Biochemist: What is the target, and where does the binder sit on it?

Structural biologist: It is a winged helix-turn-helix transcriptional regulator from Bacteroidota, or possibly one domain of it. The binder, a nanobody, sits against helices and loops from both the early part of the chain and its C-terminal stretch. Every structure and binding outcome here is computed, and none is measured.

Biochemist: The target sequence is: MESFIFDHKVYYNPIEFAFAHIGGTWKMPILICLRDSGKRYGELKLAVPRITDKMLYTQLRELEGMGLLTRTVYQEKPPKVEYALTKKGQRALPVIDQLIQYGQELMSEVDLRILSHSELLKK

The starting nanobody is: QVQLQESGGGLVQPGGSLRLSCAASGSMLLFVVVGWYRQAPGKQRELVAAIIGDTKTKYADSVKGRFTISRDNAKNTVYLQMNSLKPEDTAVYYCTAINFITERLYWGQGTQVTVSS

A model of the two together, with the target as the first chain:
């Protein structure tokens, strides 16, 4: 069996390696939120409503450590901290868009019950 | 913050056609459900048409066969083609969308459609 080692972990194929960078519940939503502009922590927290502070902090540290985003401190009062995609992080967006498109195709093929406070799906 | 902007409303004679457009300020791929509601004077808002996912459509009985909803993700736009318009179709038409990241329903400002002789 062919394998690859990075950061003391074993990977068996490129798909696993890609998901190690952008997989999980939170990384893709965070990257999408940064598509058009850098954002402060509070802006990201509001944009992804189910994420806890602990989880958002952890996810941002992991994404920064993998080189997918940068954290910039501007010297203001109070200091401004902004997260933005790197060039490497921007290259993930087309892949994420293809996943979204495929997911929406799959959703069109089944009868989904969407639980929402929205009137859009009410009878 | 997501912005939805309707266009294409106006005054039309019975039997005429209009095409409504709804432009999104962000990526349309983020919307799992997009649709159109309408509200006539003195009435409650009612669903007109919706797309769930990519192509699954749903229509109010009163507009089936006359209205067609579509989405163009490359142009970040949703359309409502309205044919064989009737005076009963007179209303303010609102574009709506559910963003799967924020999990919120967004509304446009509305566009007036008036069907009158």
């Amino acid at each position: 069996m062919e394998s690859f080692i990075f950061d003391h972990k074993v990977y068996y194929n490129p798909i696993e390696f890609a998901f190690a960078h952008i997989g999980g519940t939170w990384k893709m939503p965070i990257l999408i939120c940064l598509r058009d502009s850098g954002k402060r922590y509070g802006e990201l927290k509001l944009a992804v409503p189910r994420i806890t502070d602990k989880m958002l902090y952890t996810q941002l540290r992991e994404l920064e450590g993998m080189g997918l985003l940068t954290r910039t401190v501007y010297q203001e009062k109070p200091p401004k901290v902004e997260y933005a995609l790197t060039k490497k992080g921007q290259r993930a967006l087309p892949v994420i868009d293809q996943l979204i498109q495929y997911g929406q195709e799959l959703m069109s093929e089944v009868d989904l019950r969407i639980l929402s406070h929205s009137e859009l799906l009410k009878k | 913050q997501v912005q939805l902007q309707e266009s294409g409303g106006g005054l039309v004679q019975p039997g005429g056609s209009l095409r409504l457009s709804c432009a999104a300020s962000g990526s349309m791929l983020l919307f799992v459900v997009v649709g159109w509601y309408r509200q006539a004077p003195g009435k409650q808002r009612e669903l007109v048409a919706a797309i769930i996912g990519d192509t699954k459509t749903k229509y109010a009985d009163s507009v089936k066969g006359r209205f067609t909803i579509s989405r163009d993700n490359a142009k970040n736009t949703v359309y409502l083609q309205m044919n064989s318009l009737k005076p009963e179709d007179t209303a303010v038409y609102y574009c709506t969308a559910i963003n799967f990241i924020t999990e919120r329903l967004y509304w446009g400002q509305g566009t007036q459609v008036t069907v009158s002789s």

Numbering runs sequentially along each chain, without an antibody scheme. How do the two meet?

Structural biologist: The nanobody's CDR1 lies against target Ile32 and the helix around Gln104. CDR2 follows that helix past Ser108 into the next loop, while CDR3 reaches target Pro29, Ile32, Arg50, Ile100 and Leu120. Each mutant of the nanobody is made from the running best and compared with it.

Biochemist: Is Gly53Val/Ile98Leu tolerated without loss of predicted affinity?

Structural biologist: No, predicted affinity falls. In the starting design, Gly53 in CDR2 grazes target Gln104, Met107 and Ser108, and Ile98 in CDR3 rests on target Leu120. The mutant cannot be placed reliably. Valine may crowd the helix, but either mutation could be responsible.

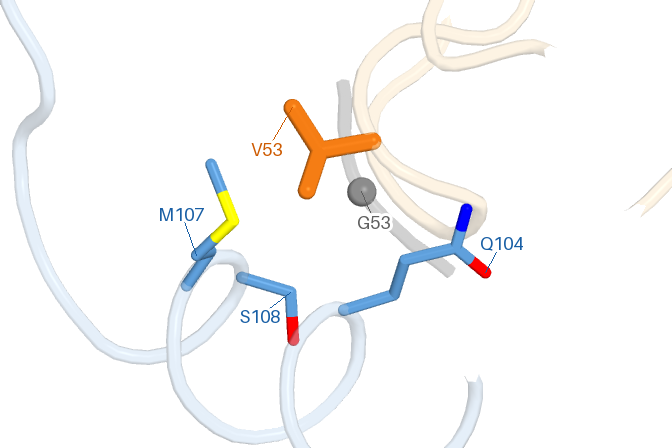
Gly53Val near target Gln104, Met107 and Ser108, with the old side chain gray, the new one orange and target residues blue. Only one of the repeated predictions is pictured each time, with dashes for its possible hydrogen bonds; some don't hold up in repeat predictions, and the text doesn't count them.

Biochemist: Hypothetically, would Ile98Leu/Ile101Arg make the nanobody worse or better at binding?

Structural biologist: Worse, by prediction, again with no dependable binding position. Ile101 in CDR3 lies on target Pro29 and Ile32, a nonpolar patch that probably suits a charged arginine poorly. Both mutants so far share Ile98Leu, though, and neither isolates it.

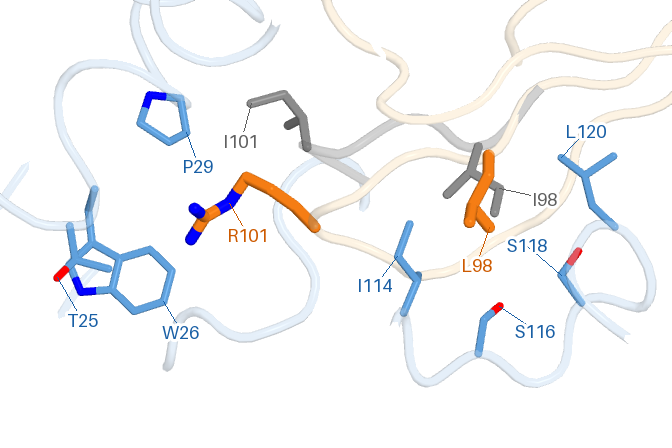
Ile98Leu/Ile101Arg laid onto the earlier design's pose, near target Trp26, Pro29, Ile114 and Leu120.

Biochemist: Is the Lys58Arg mutant predicted to bind more strongly than the running best?

Structural biologist: No, about equally. Lys58 in CDR2 only brushes target Leu121 and Lys123, and arginine finds no lasting partner. Framework Tyr37 loses a hydrogen bond to the backbone of target Glu119, at no evident cost. The starting design stays.

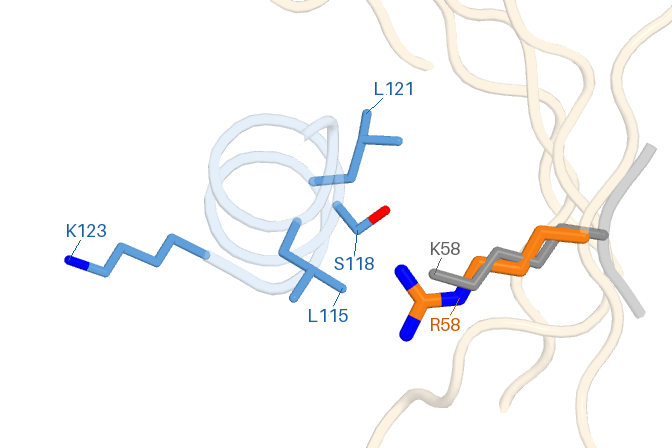
Lys58Arg near target Leu115, Ser118, Leu121 and Lys123.

Biochemist: What does Asp54Gly do to binding?

Structural biologist: Nothing notable; predicted binding holds steady, and the mutation is not kept. Asp54 in CDR2 lies against target Gln104 and Glu105, and its backbone hydrogen-bonds to Gln104 and Ser108. Glycine gives up nearly all of that, but also removes a negative charge beside Glu105. The loss and the relief may cancel.

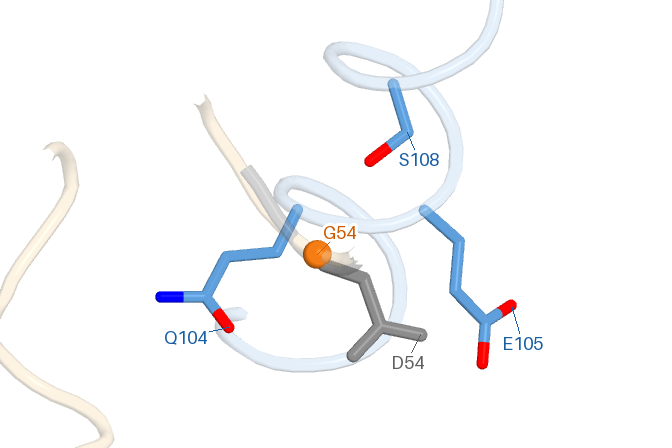
Asp54Gly beside target Gln104, Glu105 and Ser108.

Biochemist: True or false: relative to the running best, Leu105Ile would favor binding.

Structural biologist: False; it is predicted to disfavor binding. Leu105 in CDR3 only skims target Ser118, Glu119 and Leu120, yet the isoleucine mutant has no reliable placement. Such light contacts do not explain the result.

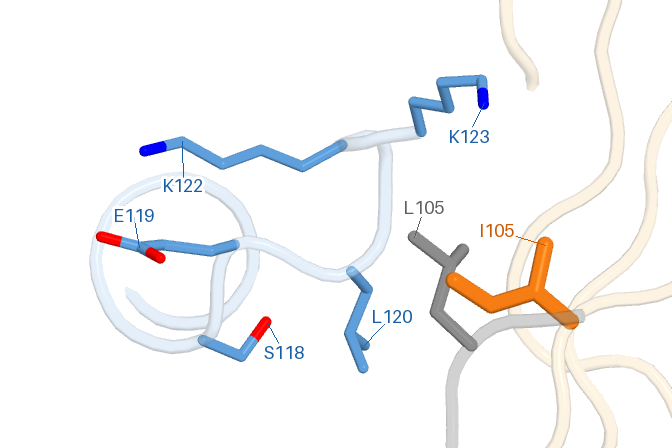
Leu105Ile near target Ser118, Glu119 and Leu120.

Biochemist: Would Thr102Ile tighten or loosen the grip on the target?

Structural biologist: Loosen it, in the model. Thr102 in CDR3 sits at the edge of target Ala47 and Pro49, and with isoleucine the complex becomes uncertain. Trading a hydroxyl for nonpolar bulk may not suit that edge.

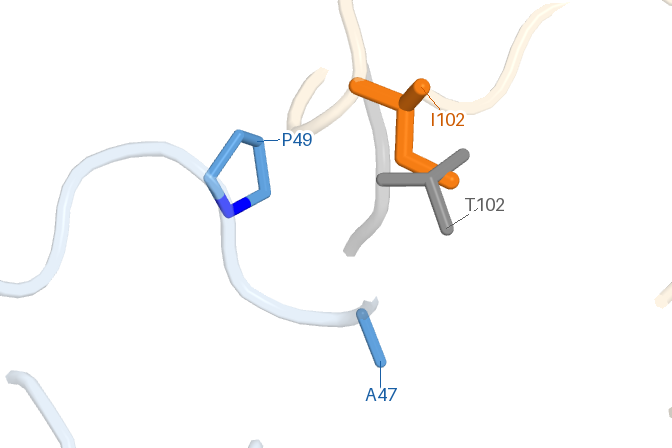
Thr102Ile laid onto the earlier design's pose, beside target Ala47 and Pro49.

Biochemist: Is Asp54Thr tolerated without loss of affinity?

Structural biologist: Yes, and predicted affinity even improves. Threonine keeps the packing on target Gln104 and Glu105 and the backbone hydrogen bond to Ser108. It loses the backbone bond to Gln104 but adds a side-chain bond to Ser108. Like glycine it removes the charge beside Glu105, and its contacts probably make the difference. Elsewhere, the nanobody's Thr102 settles onto target Ala47, while its Val33 leaves target Leu121. This becomes the running best.

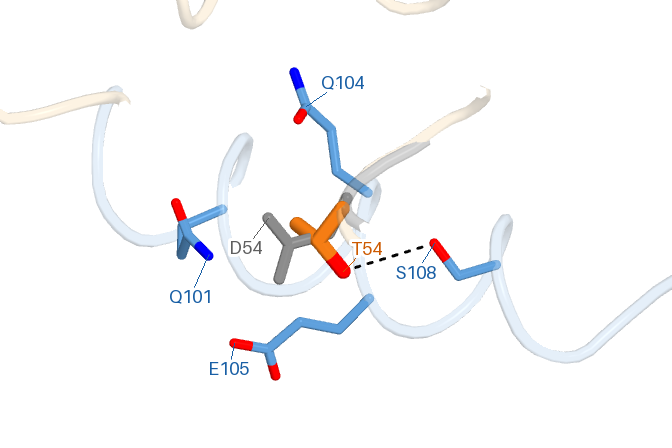
Asp54Thr beside target Gln101, Gln104, Glu105 and Ser108.

Biochemist: Would Lys56Arg/Phe100Asn make binding worse or better?

Structural biologist: Much worse, the prediction says, with no trustworthy pose. Lys56 in CDR2 lies on target Ser108, hydrogen-bonds to the Val110 backbone and forms a salt bridge with Asp111. Phe100 in CDR3 covers target Ile100. Arginine keeps the charge but alters its geometry, and asparagine replaces a nonpolar ring with a small amide. Either could be costly.

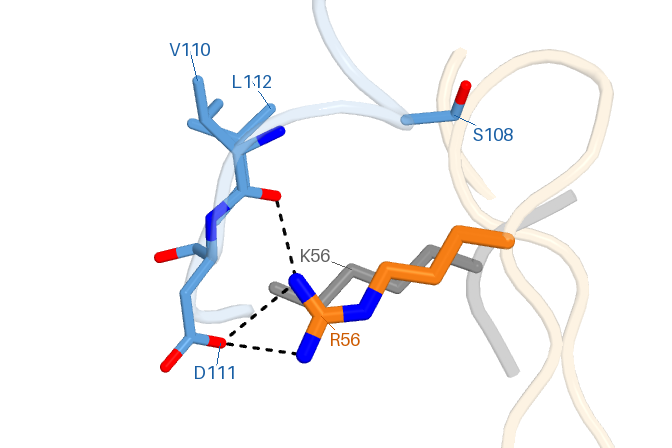
Lys56Arg near target Ser108, Val110, Asp111 and Leu112.

Biochemist: Is the Gly53Thr mutant a stronger binder than the running best?

Structural biologist: No, it is predicted to be weaker. Glycine only grazes target Gln104 and Ser108, whereas threonine presses on Met107. Meanwhile CDR1 loses contacts: Leu29 with target Ile100, Val32 with target Met107, and the Phe31 backbone with target Gln104. A branched side chain here seems to displace the neighboring loop, which would also fit the earlier valine mutant.

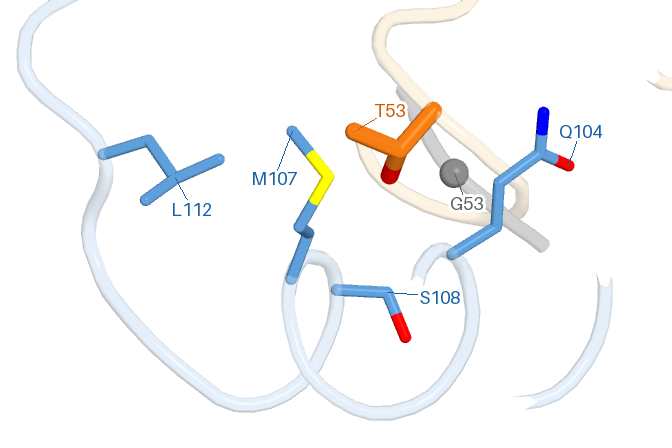
Gly53Thr near target Gln104, Met107, Ser108 and Leu112.

Biochemist: What does Gly35Leu/Thr102Tyr do to binding?

Structural biologist: It greatly weakens predicted binding, and no convincing placement emerges. Gly35, at the end of CDR1, has no regular contact with the target, while Thr102 rests on target Ala47. Both become much bulkier. Tyrosine may be unwelcome where isoleucine was, or leucine may disturb the nanobody itself; the pair cannot separate these.

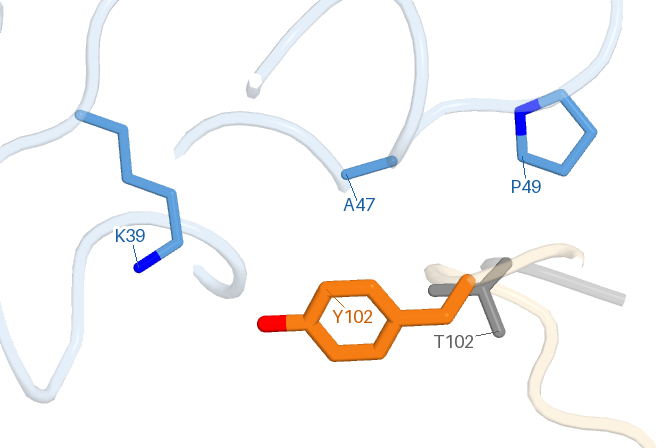
Thr102Tyr near target Lys39, Ala47 and Pro49.

Biochemist: True or false: Thr55Ile would favor binding.

Structural biologist: False; the model has it disfavoring binding. Thr55 in CDR2 hydrogen-bonds to target Ser108 through its backbone. Isoleucine keeps that bond and adds packing on the same serine, so the contacts do not account for the decline.

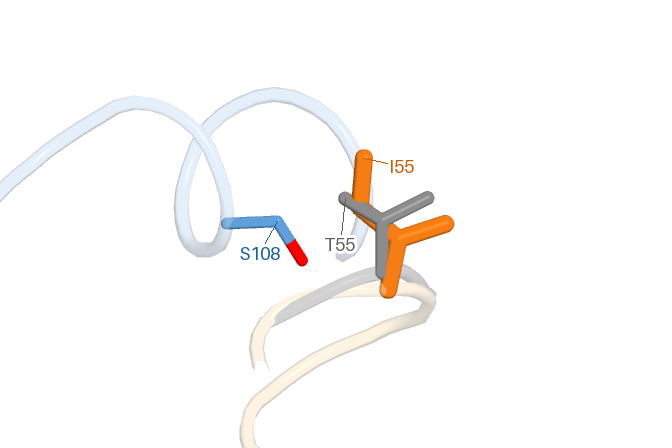
Thr55Ile beside target Ser108.

Biochemist: Would Lys58Arg/Tyr59Val tighten or loosen the grip?

Structural biologist: Tighten it, as modelled, and both CDR2 mutations are carried forward. Lys58 brushes target Lys123, arginine brushes target Asp111 and Leu121, and neither residue at 59 holds any contact. The effect may be indirect: framework Asn73 gains a hydrogen bond to target Gln104 as the Phe31 backbone loses one, and Ile98 meets target His117. Lys58Arg alone made little difference, but that was before Asp54Thr, so I cannot credit Tyr59Val alone.

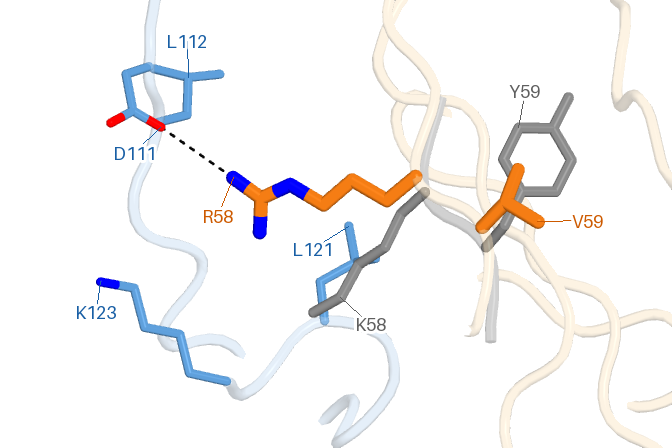
Lys58Arg/Tyr59Val near target Asp111, Leu112, Leu121 and Lys123.

Biochemist: Is Phe100Trp tolerated without loss of affinity?

Structural biologist: Yes, and computed affinity rises. Phenylalanine packs on target Ile100, while the larger indole spans both Ile100 and Ile32, plausibly covering more nonpolar surface. The nanobody's Phe31 regains its backbone bond to target Gln104, although Leu30 leaves target Ile32 and Ile98 leaves target His117. This is the new running best.

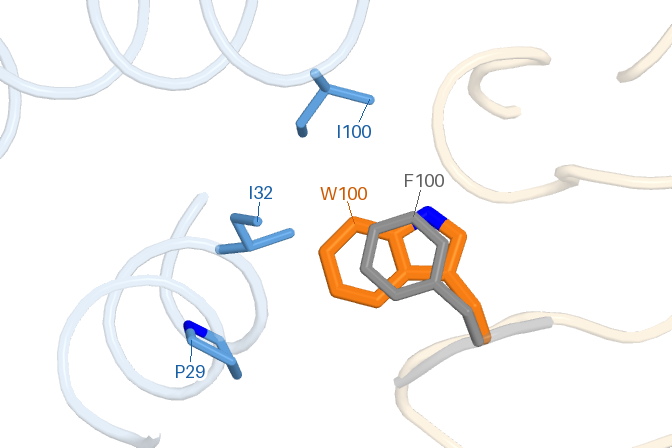
Phe100Trp beside target Pro29, Ile32 and Ile100.

Biochemist: Hypothetically, would Ile101Val make it a worse binder or a better one?

Structural biologist: Worse, according to the prediction. Isoleucine touches target Pro29 and Ile32, but valine, one carbon shorter, holds only Ile32. The nanobody's Val33 shifts from target Leu121 to Ile114 and His117, and its Ile98 also meets His117, apparently without compensating. Reaching Pro29 seems to matter.

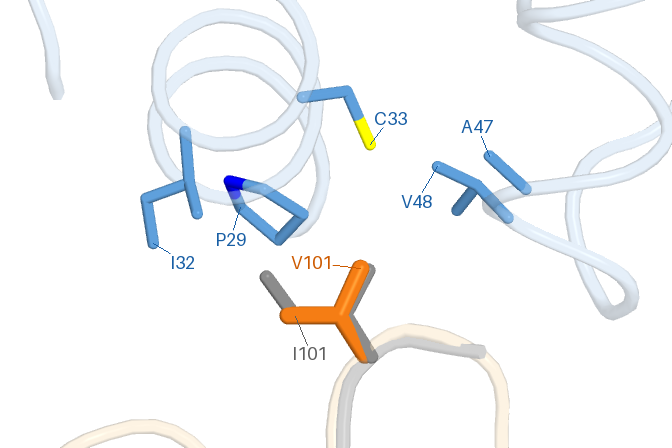
Ile101Val near target Pro29, Ile32, Cys33 and Val48.

Biochemist: Is the Arg58Tyr mutant stronger than the running best?

Structural biologist: No, its predicted binding is far weaker. In the current design, Arg58 hydrogen-bonds to the backbone of Lys123, the target's last residue. Tyrosine loses that bond and packs on target Ile114 instead, while the nanobody's Val33 loses target Leu121. Since lysine and arginine were comparable, a long, flexible, positive side chain probably suits this spot better than a ring.

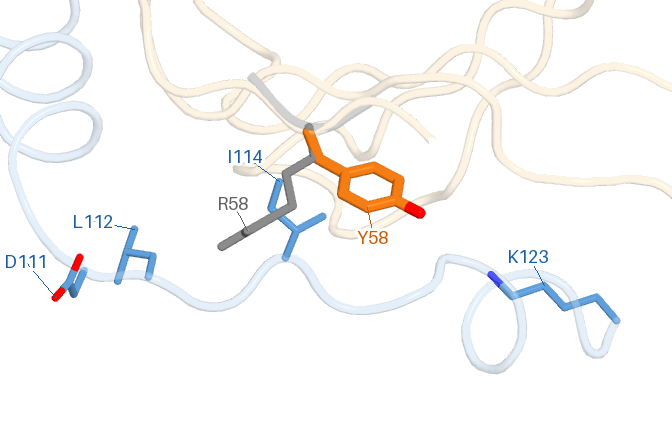
Arg58Tyr near target Asp111, Leu112, Ile114 and Lys123.

Biochemist: What does Thr54Leu do to binding?

Structural biologist: It sharply weakens modelled binding. Leucine still packs on target Gln104 and Glu105, keeps the backbone bond to Ser108 and recovers the one to Gln104, but has no hydroxyl for Ser108. Contacts reshuffle elsewhere, with framework Asn73, for example, losing its bond to target Gln101. Glycine also lacks the hydroxyl yet matched aspartate, so nonpolar bulk on this polar helix face is probably part of the problem.

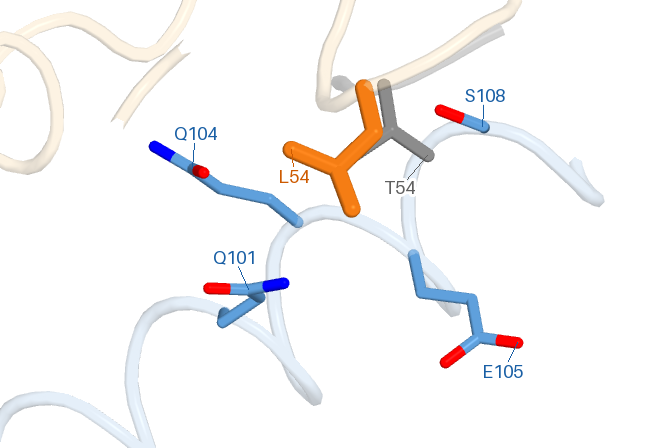
Thr54Leu beside target Gln101, Gln104, Glu105 and Ser108.

Biochemist: True or false: relative to the running best, Ile98Ala would favor binding.

Structural biologist: False; predicted binding is essentially unaffected, and the mutation is not kept. Ile98 now only grazes target Ser116, so alanine, which makes no lasting contact, gives up little. The nanobody's Val33 picks up target Ile114.

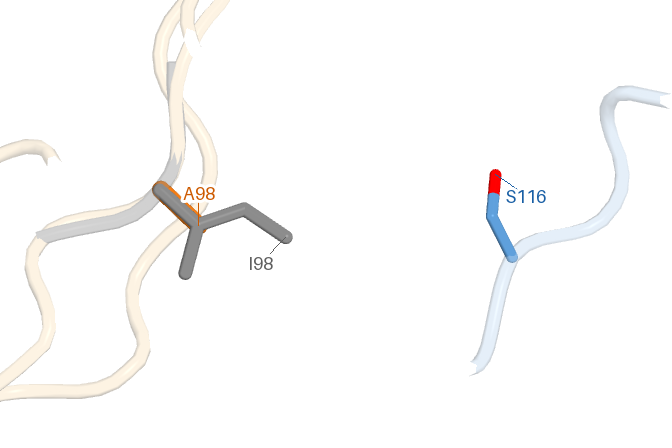
Ile98Ala near target Ser116.

Biochemist: Which design comes out best overall?

Structural biologist: The one carrying Asp54Thr/Lys58Arg/Tyr59Val/Phe100Trp. It is predicted to bind far better than the starting nanobody, although confidence in its interface is only moderate.

Its sequence is: QVQLQESGGGLVQPGGSLRLSCAASGSMLLFVVVGWYRQAPGKQRELVAAIIGTTKTRVADSVKGRFTISRDNAKNTVYLQMNSLKPEDTAVYYCTAINWITERLYWGQGTQVTVSS

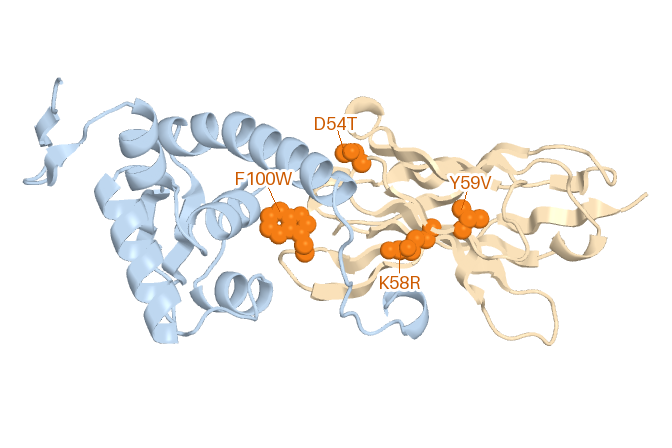
The whole final complex, with the target pale blue, the nanobody pale orange and the side chains that differ from the start as orange spheres.

Biochemist: So what does this target want from a binder?

Structural biologist: The predictions favor nonpolar cover over target Pro29, Ile32 and Ile100, with a large aromatic at nanobody position 100 and isoleucine's full reach at 101. Along target Gln104 to Ser108, they favor a closely fitting CDR2: glycine at 53, a small, neutral hydrogen-bonding residue such as threonine at 54, and threonine at 55. Beyond the helix, they favor a long, positive side chain at 58.

The modelled interface also rests on contacts never probed singly. Nanobody Lys56 and Glu103 form salt bridges with target Asp111 and Arg50. Its Leu29 and Val32 pack on the Gln104 helix, Asn73 hydrogen-bonds to it, and Val33, Tyr37 and Leu47 cover target Leu120 and Leu121.

The predictions argue against branched side chains at nanobody position 53, nonpolar bulk at 54, 55 or 102, tyrosine at 58, shortening 101, and isoleucine at 105. They also suggest that a new contact is no gain in itself when the surrounding ones are disturbed.